# Antibody variants against the ribosomal silencing factor RsfS

The target was the ribosomal silencing factor RsfS from a Flavobacteriales bacterium. All structures and binding effects described here were predicted by computation, and none was measured.

Target sequence: MKINKVLKTSEILSSIIIKGMQEVKAKEIVSLDLRNIEVSICDFFIVCHSTSNTHSSAIAESVIEETLLSFKEKPWQKEGLTNGDWILLDYGNVVVHIFQKEIRDYYKIEKLWGDANIEVIKETG

Starting antibody Fv: VH: EVQLQQSGPELVKPGASVKMSCKASGYTFTDEFIHWVKQKPGQGLEWIGYIYPETGSTKYNEKFKGKATLTSDKSSSTAYMELSSLASEDSAVYYCARLGDGTGFGYWGQGTLVTVSA VL: NIMMTQSPSSLAVSAGEKVTMSCKSSQSLYIRGLYKENLAWYQQKPGQSPKLLIYWASTRYSGVPDRFTGSGSGTDFTLTISSVQAEDLAVYYCHQNDGASTFGGGTKLEIK

Predicted starting complex, target first:
């Protein structure tokens, strides 16, 4: 019961993050479950891409708003990497990656963590 | 099997331009960035820039802006580099390269030797 | 721009000896969002194109023998060859690539 409480917390936070991404039509949302990886990192990467810098900012704002309202959580850290073409929202056990498409194609984060349990989230139409 | 086949050696005069090619095979050309690297005889490796064939987007090492121009042709799966206003310091082997795993260059062309001679 | 400094510039060893060589970057190569050190190592034998040995600082590329080991973090990285063989005669380069690439000056390895 109590051990599962921590795992459910990361799963619930991930679901809320995904909802925030869907609200503003983030592209190709993917959840990487890293809990089965031997190297200790975080529980989940939640990955998407945007169509523009404005769209990237909107996704980040939507995720932050949703996690604050529904989970009472703010990201521990928000960073713009590669001149702001890659926004990282670090919630500790869950890390959110919002890419410009070209930067996502460059790093291929799903391939890098190919041993993760990967869930492709259907886009909302 | 992934292959990058580069055009043959070039002997050119100072002030001229040269355009070399890098023909890709064994993968979807538009999925991968093509990088270009210079190596003067007996010297190290120097990154020139890249092109992303999917979009035509380029990025250059500041040192090579105005010297190198990167283009690609999706229909022939070929990347190109043009070097302008050639001088003796441009004499080198020029490689094209593609990411393999991570951000490492796992695939390299055989190199194009450019010799600038009066 | 990230500068990469390799040392030593050259060394000579007997076959079977252990070799280490150093690569230092002017700033940390740790990519926080990926939990990876963005450092690669290449081997270039005379007259050949470079070949990728190690990526993400410590991961061997496909087909690379176990005697090649990458280690380090932050700004300090090491390539180790546990038992050098005659075919390891080459120049070894370190490399960072955050979209804009920088190579170290190389370490030339000779076999006595």
């Amino acid at each position: 019961m109590k051990i599962n409480k921590v795992l459910k917390t990361s799963e619930i936070l991930s679901s809320i993050i995904i909802k925030g991404m869907q609200e503003v039509k983030a592209k190709e949302i993917v959840s990487l479950d890293l809990r089965n990886i031997e190297v200790s990192i975080c529980d989940f990467f939640i990955v998407c891409h945007s169509t523009s810098n404005t769209h990237s900012s909107a996704i980040a704002e939507s995720v932050i708003e949703e996690t604050l309202l529904s989970f009472k959580e703010k990201p521990w850290q928000k960073e713009g990497l590669t001149n702001g073409d890659w926004i990282l929202l670090d919630y500790g056990n869950v890390v959110v990656h919002i890419f410009q498409k070209e930067i996502r194609d460059y790093y291929k984060i799903e391939k890098l963590w190919g041993d993760a349990n990967i869930e492709v989230i259907k886009e909302t139409g | 099997e992934v292959q990058l086949q580069q055009s043959g050696p070039e002997l050119v005069k100072p002030g001229a331009s040269v355009k070399m090619s890098c023909k890709a095979s064994g993968y979807t050309f538009t999925d991968e960035f093509i990088h270009w690297v210079k190596q003067k005889p007996g010297q190290g490796l120097e990154w020139i820039g890249y092109i992303y064939p999917e979009t035509g987007s380029t990025k250059y090492n500041e040192k090579f802006k105005g010297k190198a121009t990167l283009t690609s042709d999706k229909s022939s799966s070929t990347a190109y580099m043009e070097l302008s206003s050639l001088a003796s310091e441009d004499s080198a082997v020029y490689y094209c390269a593609r990411l393999g795993d991570g951000t490492g260059f796992g695939y390299w062309g055989q190199g194009t030797l450019v010799t600038v001679s009066a | 721009n990230i500068m990469m400094t390799q040392s030593p510039s050259s060394l000579a060893v007997s076959a079977g000896e252990k070799v280490t060589m150093s690569c230092k970057s002017s700033q940390s190569l740790y990519i926080r969002g990926l939990y990876k050190e963005n450092l690669a190592w290449y081997q270039q034998k005379p007259g050949q194109s470079p070949k990728l040995l190690i990526y993400w600082a410590s991961t061997r590329y496909s087909g690379v023998p176990d005697r090649f080991t990458g280690s380090g973090s932050g700004t300090d990285f090491t390539l180790t060859i546990s038992s050098v063989q005659a075919e390891d005669l080459a120049v070894y380069y370190c490399h960072q690539n955050d979209g804009a690439s920088t190579f170290g000056g190389g370490t030339k390895l000779e076999i006595k």

The target site combined a helical stretch (Glu102, Ile103, Asp105, Tyr106, Tyr107, Ile109, Leu112), strand residues (Phe45, Glu79, Leu81, Trp86, Leu88, Val95, His97) and loop residues (Ile41, Thr82, Lys108, Trp113). Antibody residues are labelled heavy or light and numbered sequentially along each chain. Each trial was compared with the parent, the best design up to that point.

## 1. Heavy His35, Tyr52 and Thr103

Replacing heavy His35 with Tyr, Tyr52 with Asn and Thr103 with Ile ranked far lower. In the parent, these residues had lain along the target helix: His35 against Tyr106, Thr103 against Tyr107, and Tyr52 against Glu102 and Asp105, with a hydrogen bond to the latter. The variant could not be placed reliably, and no single replacement could be blamed. The starting design remained the parent.

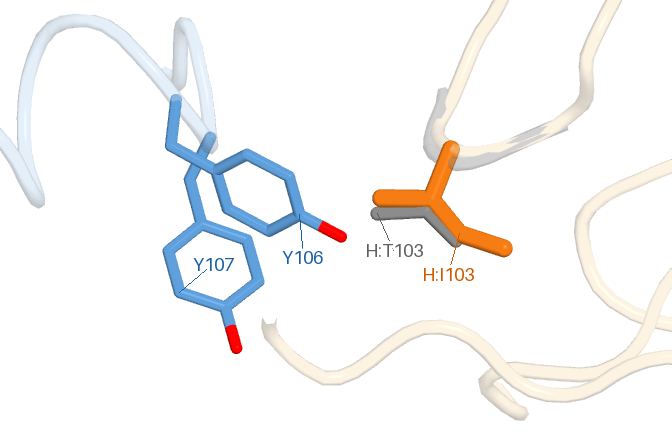
Heavy Thr103 to Ile beside target Tyr106 and Tyr107, with the old side chain gray, the new one orange and target residues blue. The close-ups each come from a single predicted structure, whose polar contacts are dashed; the text goes by what most predictions agree on, which may be fewer bonds.

## 2. Heavy Phe33 and light Leu34

Heavy Phe33 to Asn with light Leu34 to Phe was predicted to be very harmful and was discarded. Heavy Phe33 had rested on target Glu102, Asp105 and Tyr106, and light Leu34 on Trp86, Ile109 and Leu112. Shrinking one hydrophobic side chain while enlarging the other may have disturbed both patches, but the model gave no dependable arrangement to inspect.

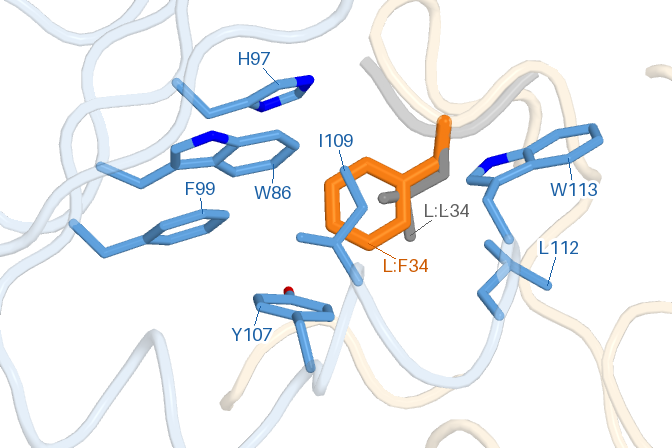
Light Leu34 to Phe among target residues including Trp86, Ile109 and Leu112.

## 3. Heavy Phe33

Heavy Phe33 to Glu ranked far below the parent, which was kept. No reliable binding geometry emerged. The replacement removed a ring from target Tyr106 and would have put a negative charge beside Glu102 and Asp105, so lost packing and repulsion were both plausible causes.

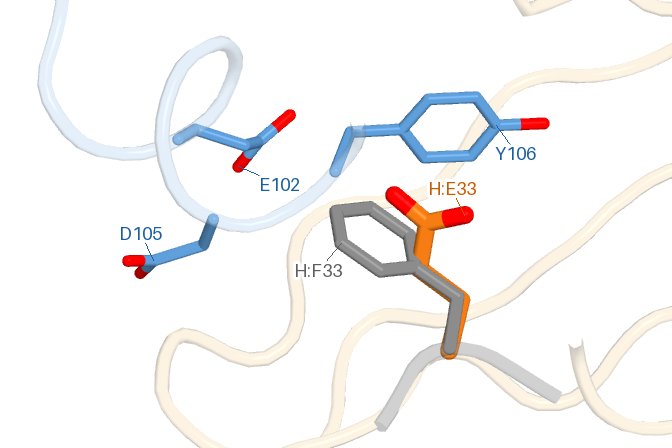
Heavy Phe33 to Glu, laid onto the parent's pose, with target Glu102, Asp105 and Tyr106.

## 4. Heavy Phe33

Heavy Phe33 to Tyr was predicted to destabilize the complex severely and was dropped. Although the ring was preserved, the antibody's position on the target became uncertain. The space beside target Glu102, Asp105 and Tyr106 may have been poorly suited to an added hydroxyl, which needs both room and a well-placed partner.

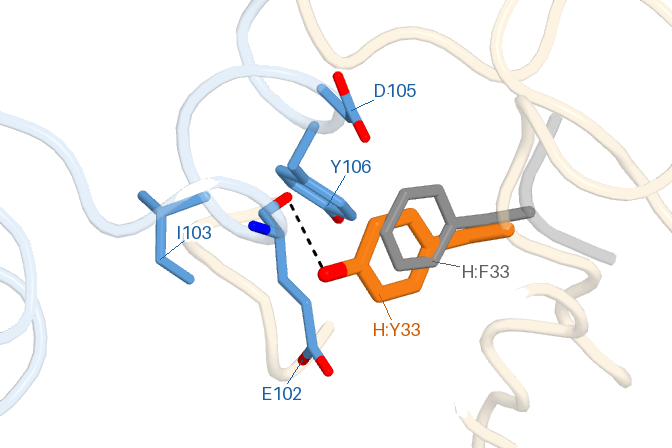
Heavy Phe33 to Tyr near target Glu102, Ile103, Asp105 and Tyr106.

## 5. Light Asn38

Light Asn38 to Ala ranked higher, and this variant became the parent. Neither side chain in this CDR-L1 position touched the target consistently. Elsewhere, heavy Tyr50 gained packing against target Tyr106, while light Gly33 lost its backbone hydrogen bond to His97 and light Lys36 lost contact with Trp113. The benefit was presumably indirect, perhaps a change in how the loop settled.

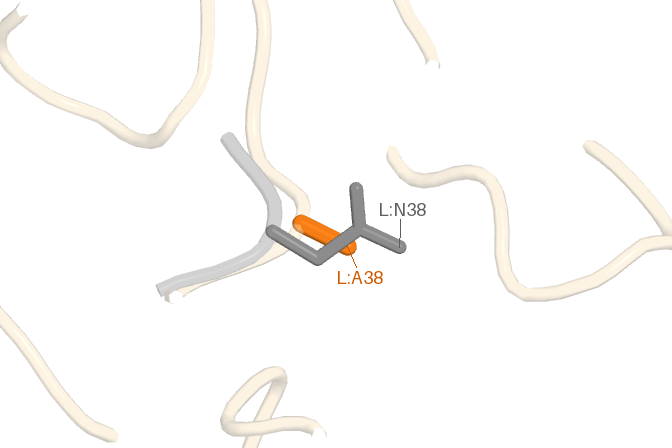
Light Asn38 to Ala, with no target residue close enough to be drawn.

## 6. Light Gly33 and Lys36

Light Gly33 to Ser together with light Lys36 to Glu was expected to hurt badly, and neither was retained. Gly33 had grazed target Leu81, Trp86, Leu88, His97 and Ile109, while Lys36 had leaned on Leu112. The variant's placement was unreliable. Serine might have strained a turn that needed glycine, but the simultaneous charge reversal could also have been responsible.

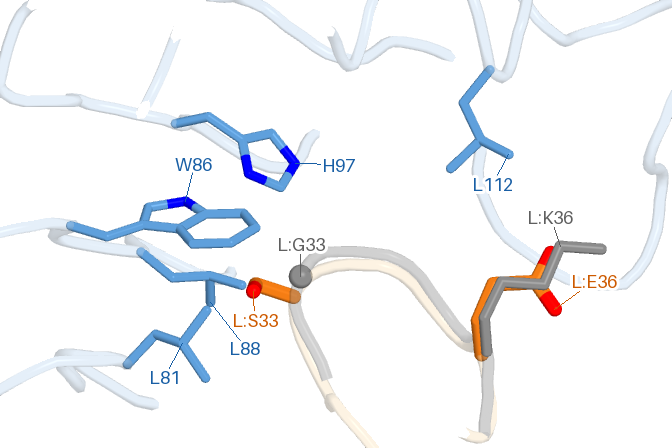
Light Gly33 to Ser and Lys36 to Glu, with target Leu81, Trp86, Leu88, His97 and Leu112.

## 7. Heavy Tyr50, heavy Leu99 and light Leu34

Heavy Tyr50 to Ala, heavy Leu99 to Arg and light Leu34 to Gln together ranked much lower and were rejected. Both heavy residues had packed against target Tyr106, with Tyr50 also hydrogen bonding to Glu102. Light Leu34 had contacted Trp86, Tyr107, Ile109 and Leu112. Each replacement removed nonpolar surface or added polarity at a hydrophobic contact, which together probably explained why no convincing complex was modelled.

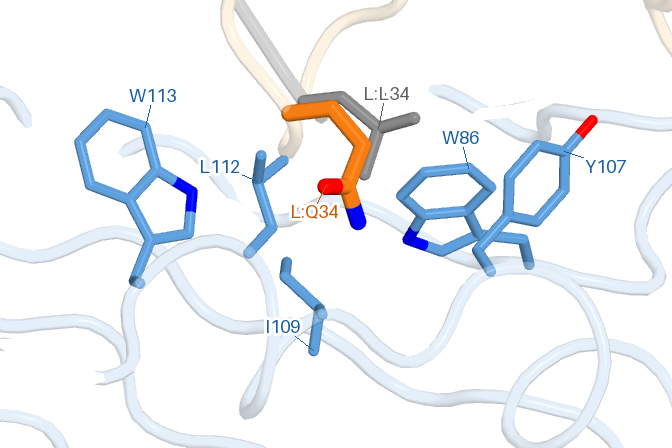
Light Leu34 to Gln, laid onto the parent's pose, with target Trp86, Tyr107, Ile109, Leu112 and Trp113.

## 8. Light Tyr35 and Gly99

Light Tyr35 to Phe with light Gly99 to Asn was predicted to be harmful, so the parent stood. Phe35 still packed against target Ile41 and Phe45 but no longer against Trp113, which light Lys36 picked up. Whereas Gly99 had only brushed target Tyr106 and Tyr107, Asn99 formed a backbone hydrogen bond to Tyr107. Heavy Leu99, however, lost its packing on Tyr106. The new bond apparently did not offset the losses, though the two replacements could not be separated.

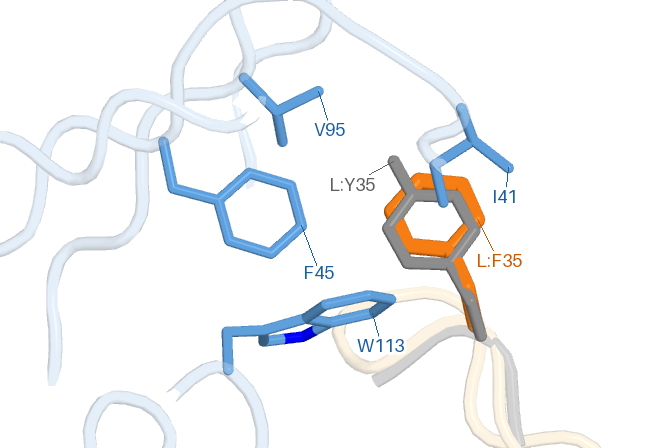
Light Tyr35 to Phe beside target Ile41, Phe45, Val95 and Trp113.

## 9. Light Tyr35

Light Tyr35 to Lys was predicted to destabilize the complex greatly and was not kept. The tyrosine had covered target Ile41, Phe45 and Trp113, and the variant found no trustworthy position. A flexible, charged side chain was probably a poor substitute for a flat ring on this hydrophobic patch.

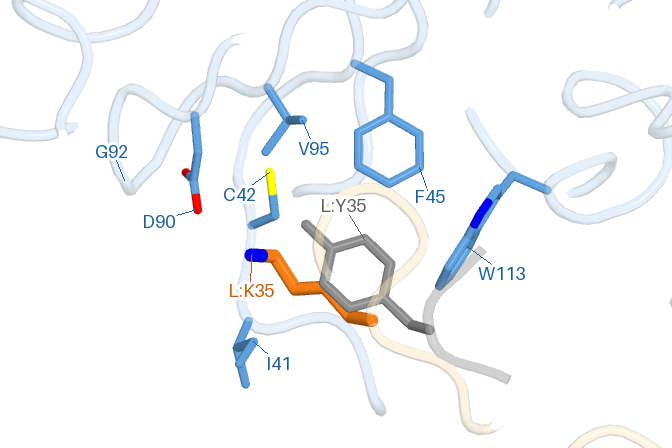
Light Tyr35 to Lys among target residues including Ile41, Phe45 and Trp113.

## 10. Light Gly33

Light Gly33 to Tyr ranked far lower and was set aside. Where glycine had made only glancing contact, tyrosine packed against target Glu79, Trp86 and Leu88 and hydrogen bonded to the backbone of Gly80 and Trp86. These additions did not explain the result. As with serine, the loop may have paid a price for losing glycine's backbone freedom.

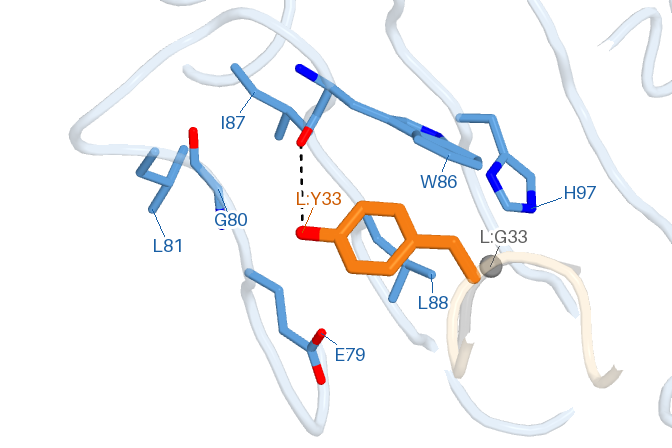
Light Gly33 to Tyr near target residues including Glu79, Gly80, Trp86 and Leu88.

## 11. Heavy Phe33, light Tyr35 and light Gly99

Combining heavy Phe33 to Tyr, light Tyr35 to Phe and light Gly99 to Ala was predicted to be very harmful, leaving the parent unchanged. Heavy Tyr33 kept target Tyr106 and hydrogen bonded to the Glu102 backbone, but gave up packing on Glu102 and Asp105. Light Phe35 again lacked the Trp113 contact, and light Ala99 made no consistent contact. Heavy Asp31 lost its backbone bond to target Lys108, and heavy Tyr50 its packing on Tyr106, although light Gly33 regained its bond to His97. Trial 4 made heavy Tyr33 a likely contributor to the decline.

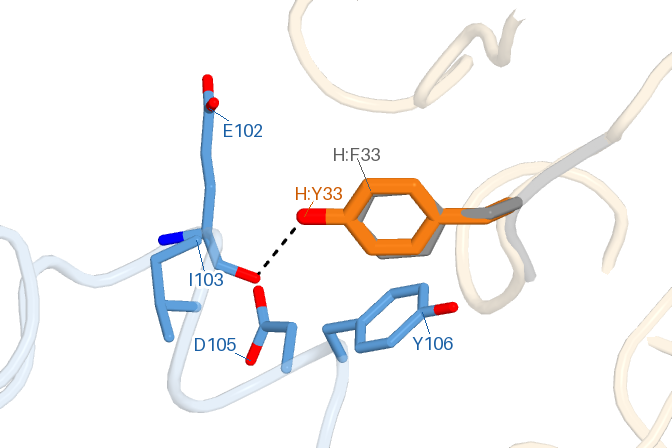
Heavy Phe33 to Tyr with target Glu102, Ile103, Asp105 and Tyr106.

## 12. Heavy Phe33

Heavy Phe33 to Asn, this time alone, ranked lower and was not adopted. The shorter amide only skimmed target Glu102 and Tyr106. Light Asn97 gained packing on Tyr106, but heavy Asp31 lost its backbone bond to Lys108. Together with the Glu and Tyr variants, this suggested that the position favored a wholly nonpolar ring.

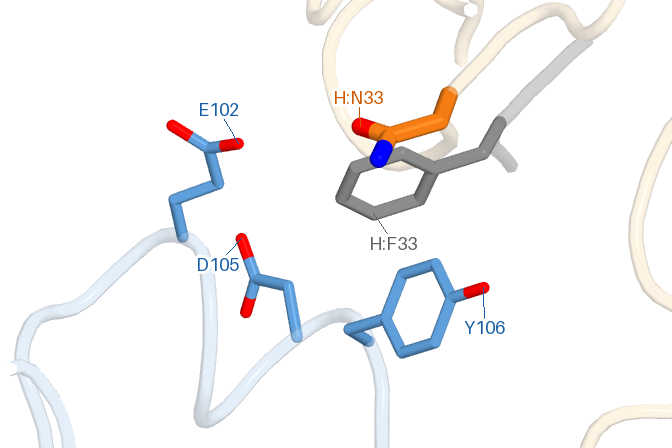
Heavy Phe33 to Asn facing target Glu102, Asp105 and Tyr106.

## 13. Heavy Asp101 and light Arg32

Heavy Asp101 to Gly with light Arg32 to Lys was expected to help, and both were carried forward. Asp101, initially salt-bridged to target Lys111, made only marginal contact in the parent, so glycine sacrificed little. Light Lys32 preserved arginine's hydrogen bond to target Gln77, salt bridge to Glu79 and packing on Leu88. It added packing on Glu79 but lost the salt bridge to Asp90. A better lysine fit or a more flexible CDR-H3 could have accounted for the gain.

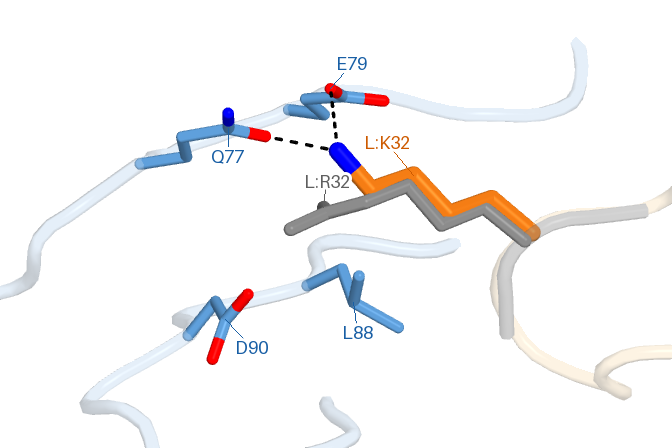
Light Arg32 to Lys with target Gln77, Glu79, Leu88 and Asp90.

## 14. Light Ile31 and Leu34

Light Ile31 to Thr with light Leu34 to Tyr ranked far below the parent and was discarded. Ile31 had packed against target Trp86, which the smaller threonine scarcely reached. Tyr34 retained Tyr107 and Leu112 but lost Trp86 and Ile109. Both replacements therefore loosened the hold on target Trp86, a plausible cause of the drop.

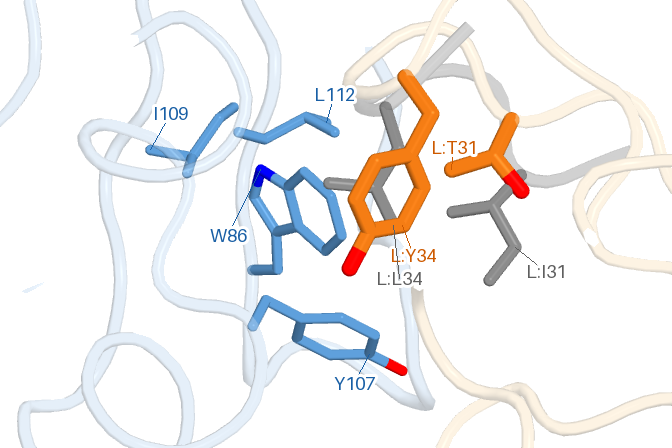
Light Leu34 to Tyr and Ile31 to Thr, with target Trp86, Tyr107, Ile109 and Leu112.

## 15. Heavy Gly104, light Glu37 and light Gly99

Heavy Gly104 to Ala, light Glu37 to Tyr and light Gly99 to Ile were together predicted to stabilize the complex, giving a new parent. The first two positions made no consistent target contact before or after. Light Ile99 packed against target Tyr106 and Tyr107, which glycine had merely grazed. Heavy His35 gained a hydrogen bond to Tyr106 as light Asn97 lost one, and heavy Thr103 added packing there. Light Asp98 exchanged a backbone bond to Tyr107 for a side-chain bond. Isoleucine may have supplied hydrophobic bulk that Asn and Ala lacked, but it was never tested alone.

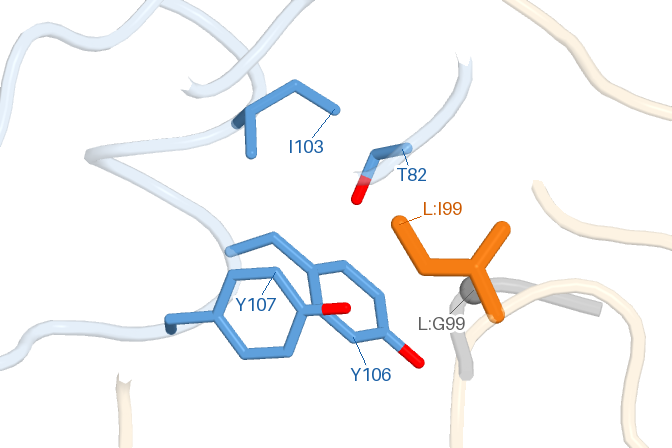
Light Gly99 to Ile near target Thr82, Ile103, Tyr106 and Tyr107.

## 16. Heavy Asp31

Heavy Asp31 to Glu was predicted to be harmless but brought no clear gain, so Asp31 stayed. Both residues hydrogen bonded to target Lys108 through the backbone, which probably made side-chain length unimportant.

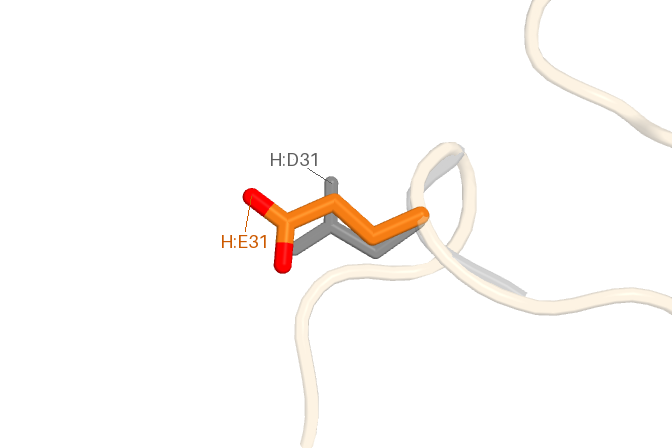
Heavy Asp31 to Glu, with no target residue near enough to be drawn.

## Final design and target preferences

The best design came from trial 15 and ranked far above the start, with a confidently modelled interface. It carried heavy Asp101 to Gly and Gly104 to Ala, plus light Arg32 to Lys, Glu37 to Tyr, Asn38 to Ala and Gly99 to Ile.

Final sequence: VH: EVQLQQSGPELVKPGASVKMSCKASGYTFTDEFIHWVKQKPGQGLEWIGYIYPETGSTKYNEKFKGKATLTSDKSSSTAYMELSSLASEDSAVYYCARLGGGTAFGYWGQGTLVTVSA VL: NIMMTQSPSSLAVSAGEKVTMSCKSSQSLYIKGLYKYALAWYQQKPGQSPKLLIYWASTRYSGVPDRFTGSGSGTDFTLTISSVQAEDLAVYYCHQNDIASTFGGGTKLEIK

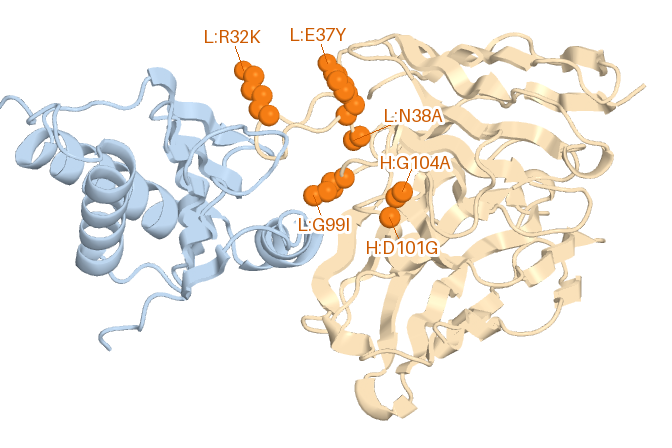
The final complex, with the target pale blue, the antibody pale orange and side chains differing from the start as orange spheres.

On the target helix, the predictions favored enclosing Tyr106 and Tyr107 with heavy Phe33, His35, Tyr50, Leu99 and Thr103 and light Ile99. Heavy Tyr50, Tyr52 and Ser57 supplied hydrogen bonds to target Glu102 or Asp105. On the neighboring surface, they favored aliphatic light Ile31 and Leu34 against target Trp86, aromatic light Tyr35 against Ile41 and Phe45, and positive light Lys32 beside Glu79. Light Ala38, away from the target, was also preferred.

The clearest changes to avoid were Glu, Tyr or Asn at heavy 33, Tyr at light 33 and Lys at light 35. Every variant replacing light Leu34 also ranked far lower, though always alongside other replacements. Overall, the predictions favored preserving light Gly33 and the close hydrophobic packing over adding hydrogen bonds at their expense.